Reading a minibinder's interface, edit by edit

The target is a DUF4469 domain-containing protein from an Anaerolineae bacterium, possibly just one domain of it: MNTNDVDSIATSGGMRQVRGRRLKFDATDPNQGIFFINGTETRVTVVGKNTASELMFLIPNLEPGQYALEVRSLFGQEQRSGRLDTLLTV

The starting design is a helical minibinder of 89 residues: SQRQEQLAHQELQLMVKAVEAFRAFRDAVNAGASRAEALRLLRRFLRKARKVLRFARTLGPPYQAYFRRQARRFVRRGRRIFYRVYLAQ

Modelled complex:
């Protein structure tokens, strides 16, 4: 997960990277992916890098507010998820 | 629009390649590469960054502005590293 506390501001259409472990997801499965969460959820649709150790993607068009960033994937038959430690402000 | 999203996918793929080239440059510098090797890697990165900047013109406002800004930030950072390690006293 990206832990850059200095850059907690997110801009719609901006590039973001997340580093970690077991990040790779199946983009063809709508239950997997990168999600911005603020009461509702918005799934990231533009992903440039999708590997176990790093994701690089574009922030979707989001209304102003604070969002949790969550990555969802499958390990075997079990869904796994992880969140960035810091909320992102749009 | 869906066309703009498809173009953004292509642009992001170019940007990923530029970032990876930047990392190769930075890692070589940190490993003690000669000035000549570091300059070669810097120039390779700069070529990829220019591709990102050129392709950005095909994108609408939210994508174009952001990719131009990001590419320019990486260019400035790469040049700064090269200057500090190989050119400064």
């Amino acid at each position: 997960m990206n832990t850059n506390d200095v850059d907690s501001i997110a801009t719609s259409g901006g590039m973001r990277q997340v580093r970690g472990r077991r990040l790779k997801f199946d983009a063809t499965d709508p239950n997997q992916g990168i999600f911005f969460i603020n009461g509702t959820e918005t799934r990231v649709t533009v992903v440039g890098k999708n590997t176990a150790s790093e994701l690089m993607f574009l922030i979707p068009n989001l209304e102003p507010g604070q969002y949790a960033l969550e990555v969802r994937s499958l390990f075997g038959q079990e869904q796994r998820s992880g969140r960035l430690d810091t909320l992102l402000t749009v | 629009s869906q066309r703009q999203e498809q173009l953004a996918h292509q642009e992001l793929q170019l940007m990923v390649k530029a970032v990876e080239a930047f990392r190769a440059f930075r890692d070589a510098v940190n490993a003690g590469a000669s000035r000549a090797e570091a300059l070669r890697l810097l120039r390779r990165f700069l070529r990829k960054a220019r591709k990102v900047l050129r392709f950005a013109r095909t994108l609408g406002p939210p994508y174009q502005a952001y990719f131009r800004r990001q590419a320019r930030r990486f260019v400035r950072r790469g040049r700064r590293i090269f200057y500090r390690v190989y050119l400064a006293q």

The site spans target strands carrying Met15, Gln17, Arg19, Gly48, Lys49, Glu54 and Met56 to Leu58, and loops at Ser12 to Gly14 and Thr45 to Val47. The binder meets it with helices 1 and 3. All structures and outcomes here are computed, not measured, so real binding may differ. Each design is compared with the template, the best design up to that point.

What happens when the starting binder receives E20S+F67Y? Prediction: this is expected to be a much weaker binder, and it has no reliable pose. In the template, Glu20 on helix 1 forms a salt bridge with target Lys49, and Phe67 on helix 3 rests against target Leu58. Serine removes the charge and tyrosine brings a hydroxyl to a nonpolar contact; either could be responsible.

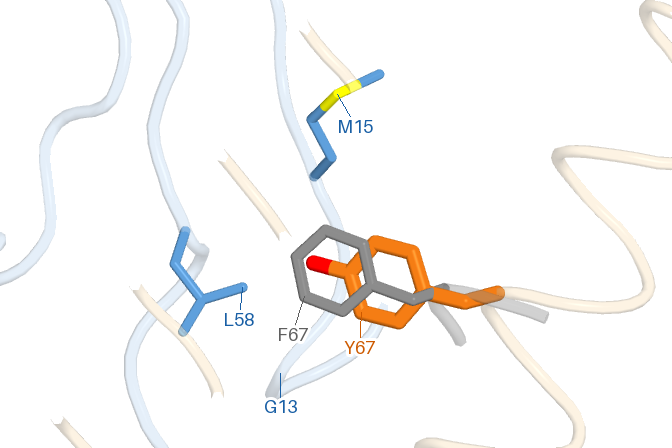
F67Y near target Gly13, Met15 and Leu58, with the old side chain gray, the new one orange and target residues blue. Dashes in these pictures mark polar contacts in a single prediction; only those that persist from model to model count as bonds in the text.

How does P62Y+Y66L on helix 3 compare? Prediction: computed binding stays about level, and the template is unchanged. Binder Pro62 only grazes the target loop, whereas Tyr62 hydrogen-bonds to the backbone of target Ser12 and lies against Gly13. Leu66 keeps Tyr66's contacts with target Gly13 and Gly14 but not Met15, and binder Tyr63 leaves Gly13. Gains and losses may cancel.

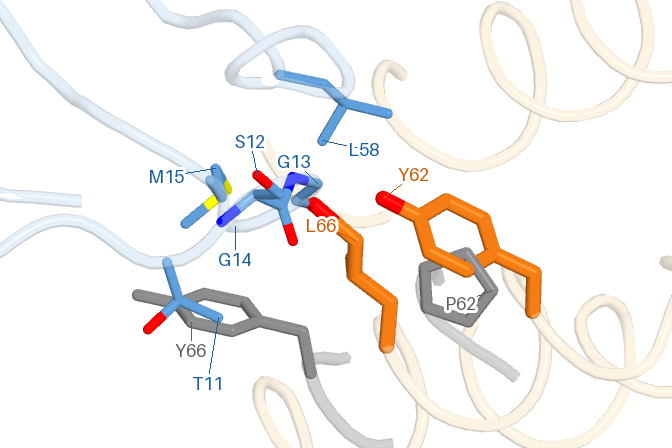
Y66L and P62Y beside target Ser12, Gly13, Gly14 and Met15.

What does R23Y do on helix 1? Prediction: it greatly destabilizes the complex, leaving the pose uncertain. Binder Arg23 hydrogen-bonds to target Gln17 and forms a salt bridge with Glu54, though it also sits near the target's positive Arg19 and Lys49. Tyrosine would remove that repulsion, but losing the arginine's polar contacts probably costs more.

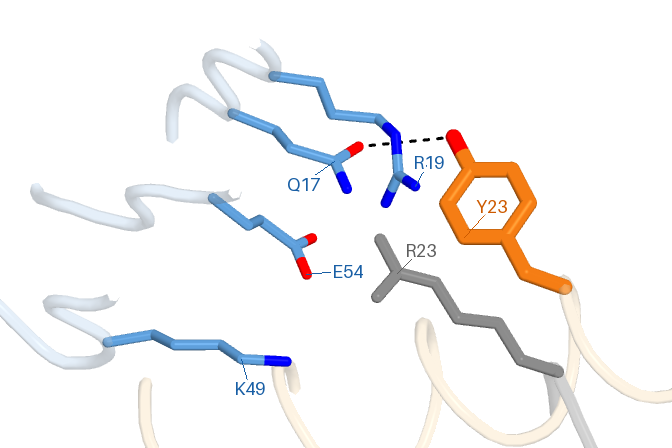
R23Y among target Gln17, Arg19, Lys49 and Glu54.

What follows from H9F+Y63E, an edit on each contacting helix? Prediction: computed binding goes down, and the binder cannot be placed with confidence. Its His9 lies against target Val46, and its Tyr63 against Gly13 and Leu58. Phenylalanine gives up histidine's hydrogen-bonding ability, while glutamate puts a charge by an uncharged surface. Their effects cannot be separated.

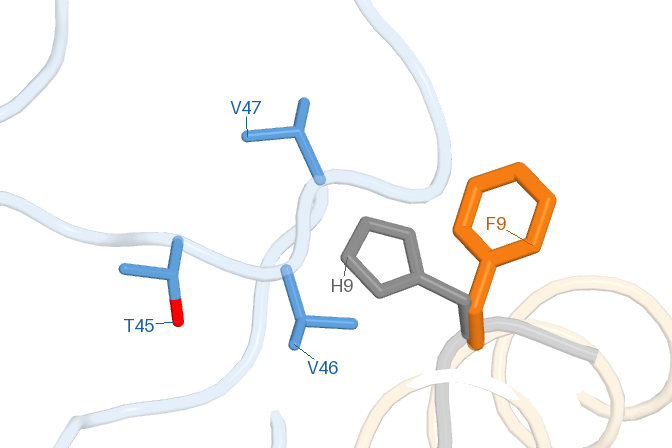
H9F next to target Thr45, Val46 and Val47.

What is the effect of A8S on helix 1? Prediction: the design binds more weakly, with no dependable pose. Binder Ala8 only brushes target Val46 and Leu58, so its contacts explain little. A hydroxyl may be unwelcome beside these nonpolar residues, and serine also favors a helix less than alanine does.

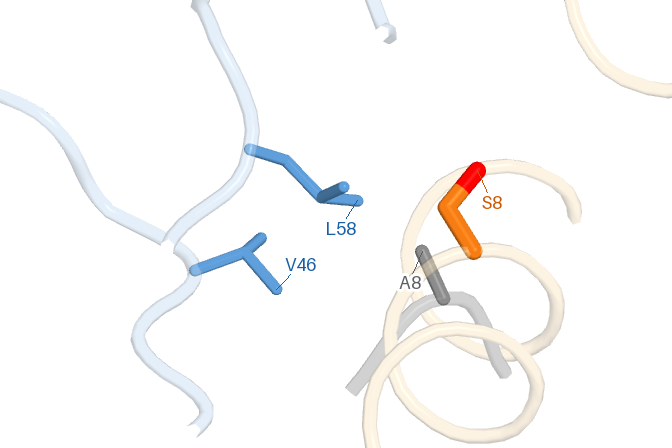
A8S near target Val46 and Leu58.

How does the binder fare with R23H? Prediction: binding is diminished and the pose is again in doubt. Histidine can form hydrogen bonds, but it is shorter than arginine and mostly neutral. It is probably a poor substitute in reaching target Gln17 and pairing with Glu54.

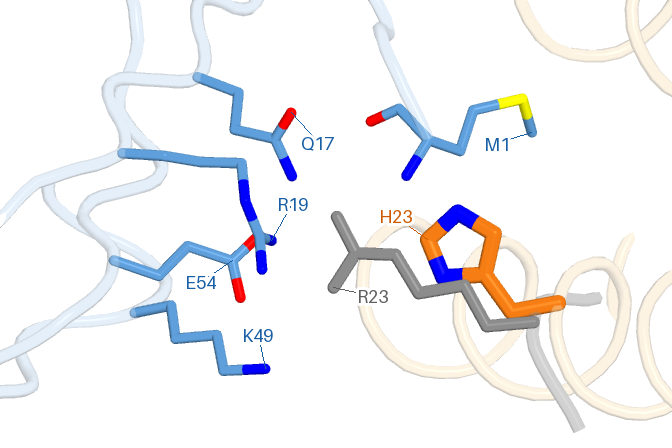
R23H with target Gln17, Arg19, Lys49 and Glu54.

What about L12N on helix 1? Prediction: computed binding drops steeply, and no trustworthy pose emerges. Binder Leu12 nestles among target Met15, Val46, Val47, Gly48, Phe57 and Leu58. Asparagine is not far from leucine in size, but burying its polar amide in this largely hydrophobic patch is likely to be costly.

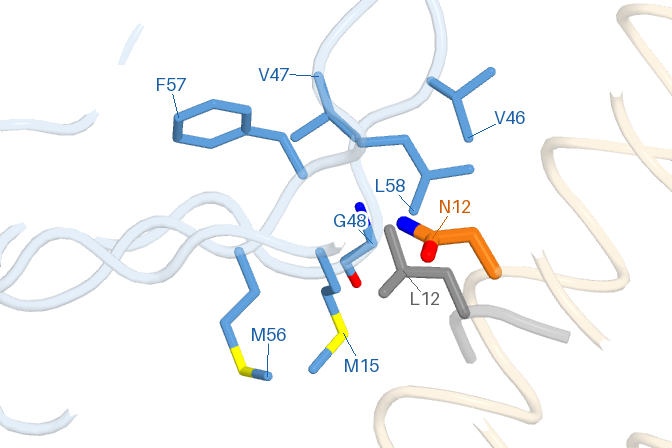
L12N amid target Met15, Val46, Val47, Gly48, Phe57 and Leu58.

Where does R23W leave the binder? Prediction: it is expected to bind far more weakly, without a settled pose. Tryptophan offers a broad ring but no charge to pair with target Glu54. All three ring replacements fall short of arginine, suggesting that this polar corner suits a long, flexible, positive side chain.

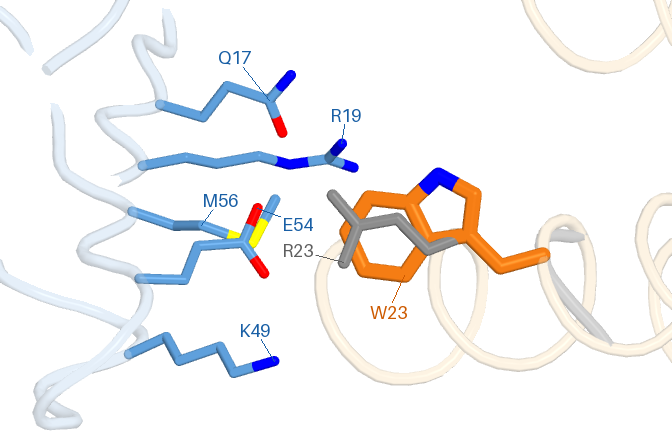
R23W, laid onto the earlier design's pose, near target Gln17, Arg19, Lys49 and Glu54.

What does L12K bring to the interface? Prediction: the complex is strongly destabilized and its arrangement is unclear. Lysine has a hydrocarbon stem, but it ends in a charge. The patch around target Val46, Phe57 and Leu58 that holds binder Leu12 offers no acidic partner, which probably makes that charge hard to bury.

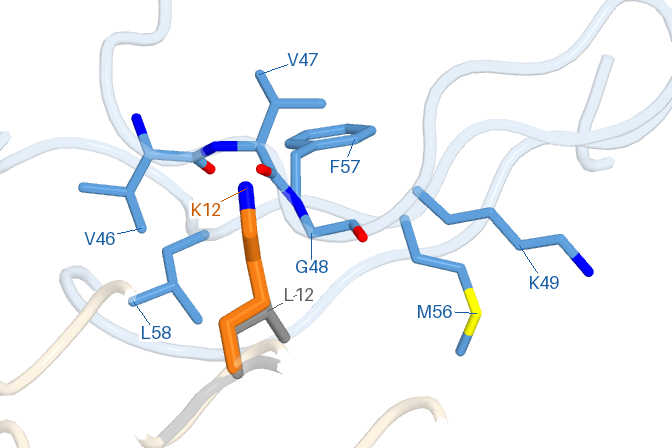
L12K, laid onto the earlier design's pose, by target Val46, Gly48, Phe57 and Leu58.

How does F67V play out on helix 3? Prediction: it makes a weaker binder whose placement is uncertain. Valine is nonpolar like Phe67, but may be too short to reach target Leu58, and its branched shape is less suited to a helix. Hydrophobicity alone seems insufficient here.

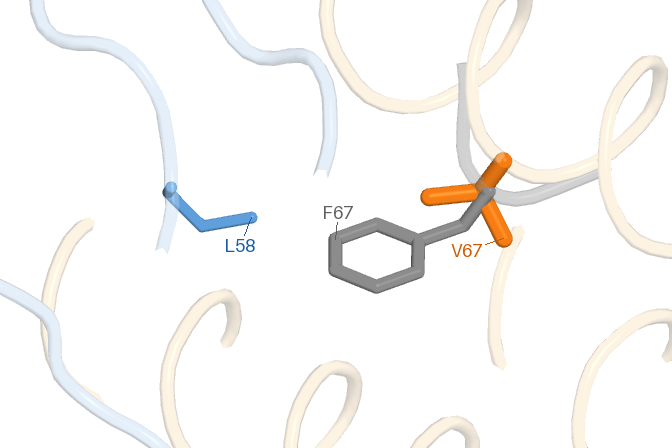
F67V opposite target Leu58.

What comes of Y63H on the same helix? Prediction: the design binds more tightly and becomes the template. Binder Tyr63 touches target Gly13 and Leu58, while His63 touches only Gly13. The smaller ring may sit more easily against the loop, but the contacts themselves do not explain the gain.

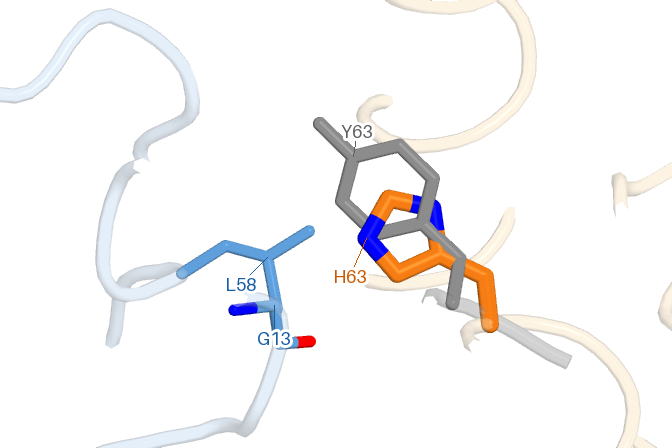
Y63H beside target Gly13 and Leu58.

With His63 in place, what does L12M do? Prediction: computed binding goes down, so Leu12 stays. Methionine occupies much the same patch, reaching target Met56 but losing Val47. Binder Glu5 also loses its contact with target Val46, and binder Met15 with target Met15. Leucine's branched shape appears to fit better than a flexible chain, even a nonpolar one.

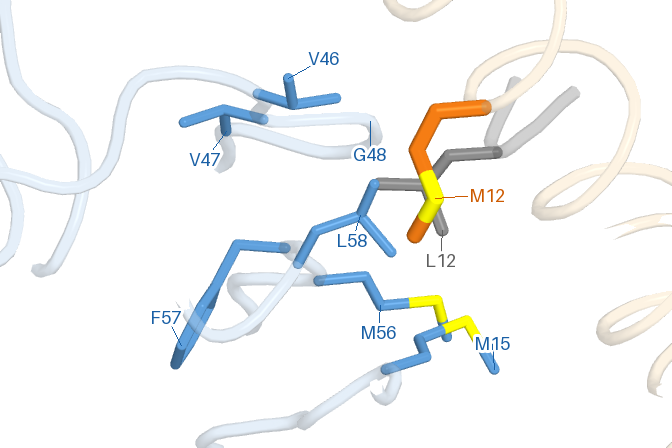
L12M among target Met15, Val46, Val47, Met56, Phe57 and Leu58.

How does the template respond to Y66N? Prediction: the edit boosts binding and is carried forward. In this template, Tyr66 lies against target Gly14 and Met15 and hydrogen-bonds to the Met15 backbone. Asn66 instead bonds to the backbone of Ser12 and Gly13 and touches both glycines. Binder Gln70 takes over the packing and backbone bond at target Met15, while His63 leaves Gly13. Glycines leave backbone accessible, which plausibly suits a small amide.

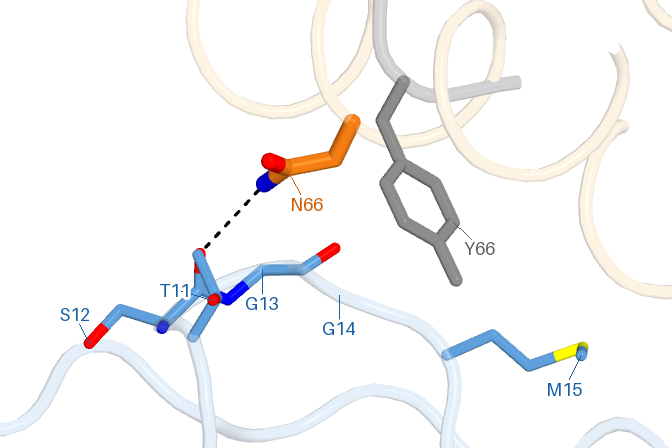
Y66N along target Ser12, Gly13, Gly14 and Met15.

What changes when F67S joins His63 and Asn66? Prediction: the design is expected to be a weaker binder. Phe67's contact with target Leu58 goes, and Ser67 has no lasting contact with the target. Binder Asn66 loses its Gly13 hydrogen bond and Gly14 contact, and the two chains' Met15 residues part. The ring may help hold its neighbors in position.

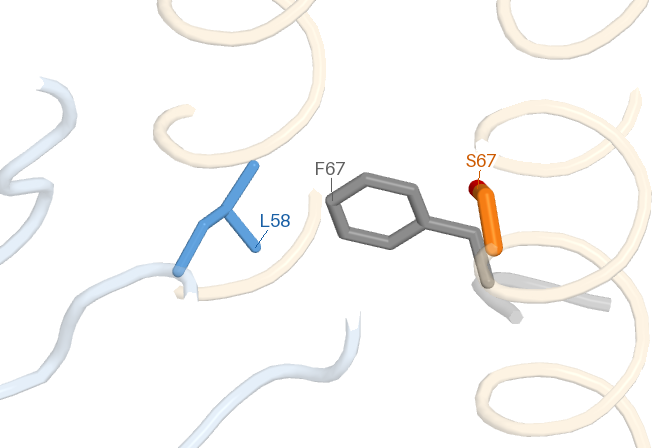
F67S facing target Leu58.

What is the result of R69Y on helix 3? Prediction: computed binding is essentially unchanged, and the edit is not kept. Binder Arg69 scarcely reaches target Thr11, and Tyr69 makes no consistent contact. His63 gains packing and a backbone hydrogen bond at target Gly13, while binder Gln70 loses its bond to target Met15. Position 69 seems peripheral.

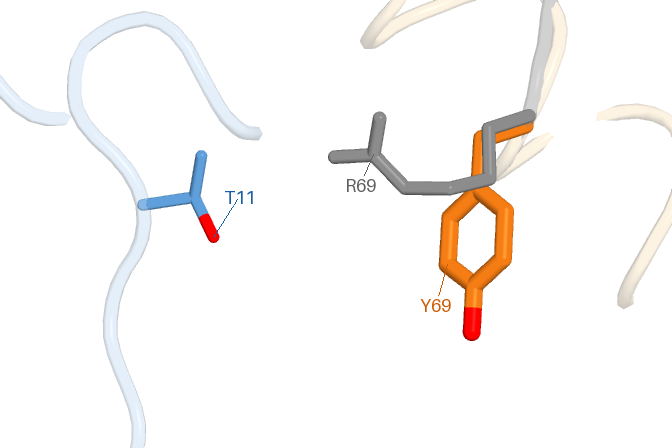
R69Y near target Thr11.

How do the paired edits E20D+F67A fare? Prediction: they sharply diminish binding. Binder Asp20 preserves the salt bridge with target Lys49, whereas Ala67 loses the contact with Leu58 and finds no stable alternative. The missing ring is a likely contributor, given the valine and serine designs, but a cost from the shorter acid cannot be excluded.

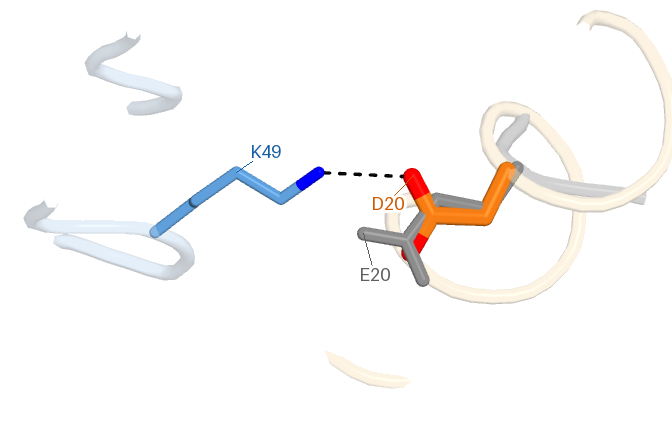
E20D beside target Lys49.

What does V19I do on helix 1? Prediction: it stabilizes the complex and enters the template. Binder Val19 rests on target Met56, and Ile19, one carbon larger, reaches target Met15 as well. Elsewhere, binder Met15 loses contact with target Met15, Asn66 stops packing against Gly13, and Gln70 loses its backbone bond. Better filling of the space by the target's methionines may outweigh these losses.

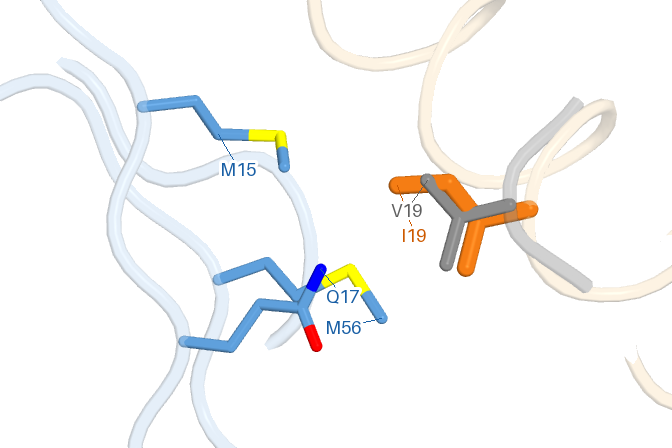
V19I near target Met15, Gln17 and Met56.

What happens with Q13L+N66Y? Prediction: computed binding goes up, and both edits are kept. Binder Gln13 hardly meets target Gly48, while Leu13 settles against it. The restored Tyr66 trades asparagine's bond to the Gly13 backbone for one to target Met15 and packs against Gly14 and Met15, and binder Gln70 loses its contact there. Neither edit can be credited alone, and since asparagine is favored in an earlier template, this does not show that tyrosine is the better residue.

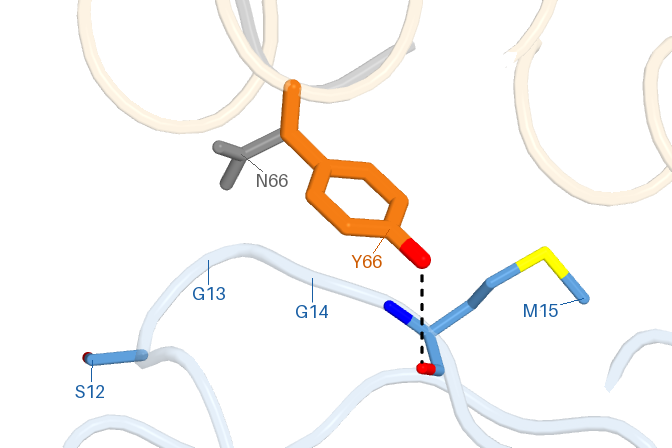
N66Y along target Ser12, Gly13, Gly14 and Met15.

That design is the best overall, differing from the start by Q13L+V19I+Y63H. It is expected to be a much stronger binder, and its interface is modelled with confidence: SQRQEQLAHQELLLMVKAIEAFRAFRDAVNAGASRAEALRLLRRFLRKARKVLRFARTLGPPHQAYFRRQARRFVRRGRRIFYRVYLAQ

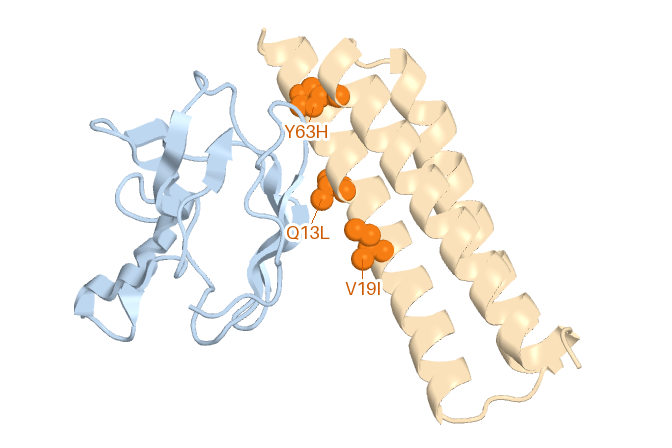
The whole final complex, with the target pale blue, the binder pale orange and side chains that differ from the start as orange spheres.

For this target, the predictions favor a nonpolar face on binder helix 1. Leu12 is central, filling the patch around target Val46, Phe57 and Leu58; polar or charged replacements there are heavily disfavored, and even methionine falls short. Val16 and Ile19 extend this face over target Met56, with isoleucine preferred to valine at 19. Leu13 covers target Gly48, though its benefit is seen only in a pair, and Ala8 is preferred to serine.

Polar contacts flank that face. The predictions favor keeping binder Arg23 for target Gln17 and Glu54, and avoiding aromatic rings there despite the nearby positive charges. Binder Glu20 pairs with target Lys49, and Glu5 and His9 meet the loop from Thr45 to Val47, though none of these is tested alone.

On helix 3, the predictions favor Phe67 against target Leu58 and Met15, and disfavor shrinking it. Toward the target's glycine-rich loop, they favor histidine at 63 and a side chain at 66 that can hydrogen-bond to backbone, asparagine or tyrosine depending on context. Aromatic bulk added at the margins, at 62 or 69, shows no clear predicted benefit in the designs tried.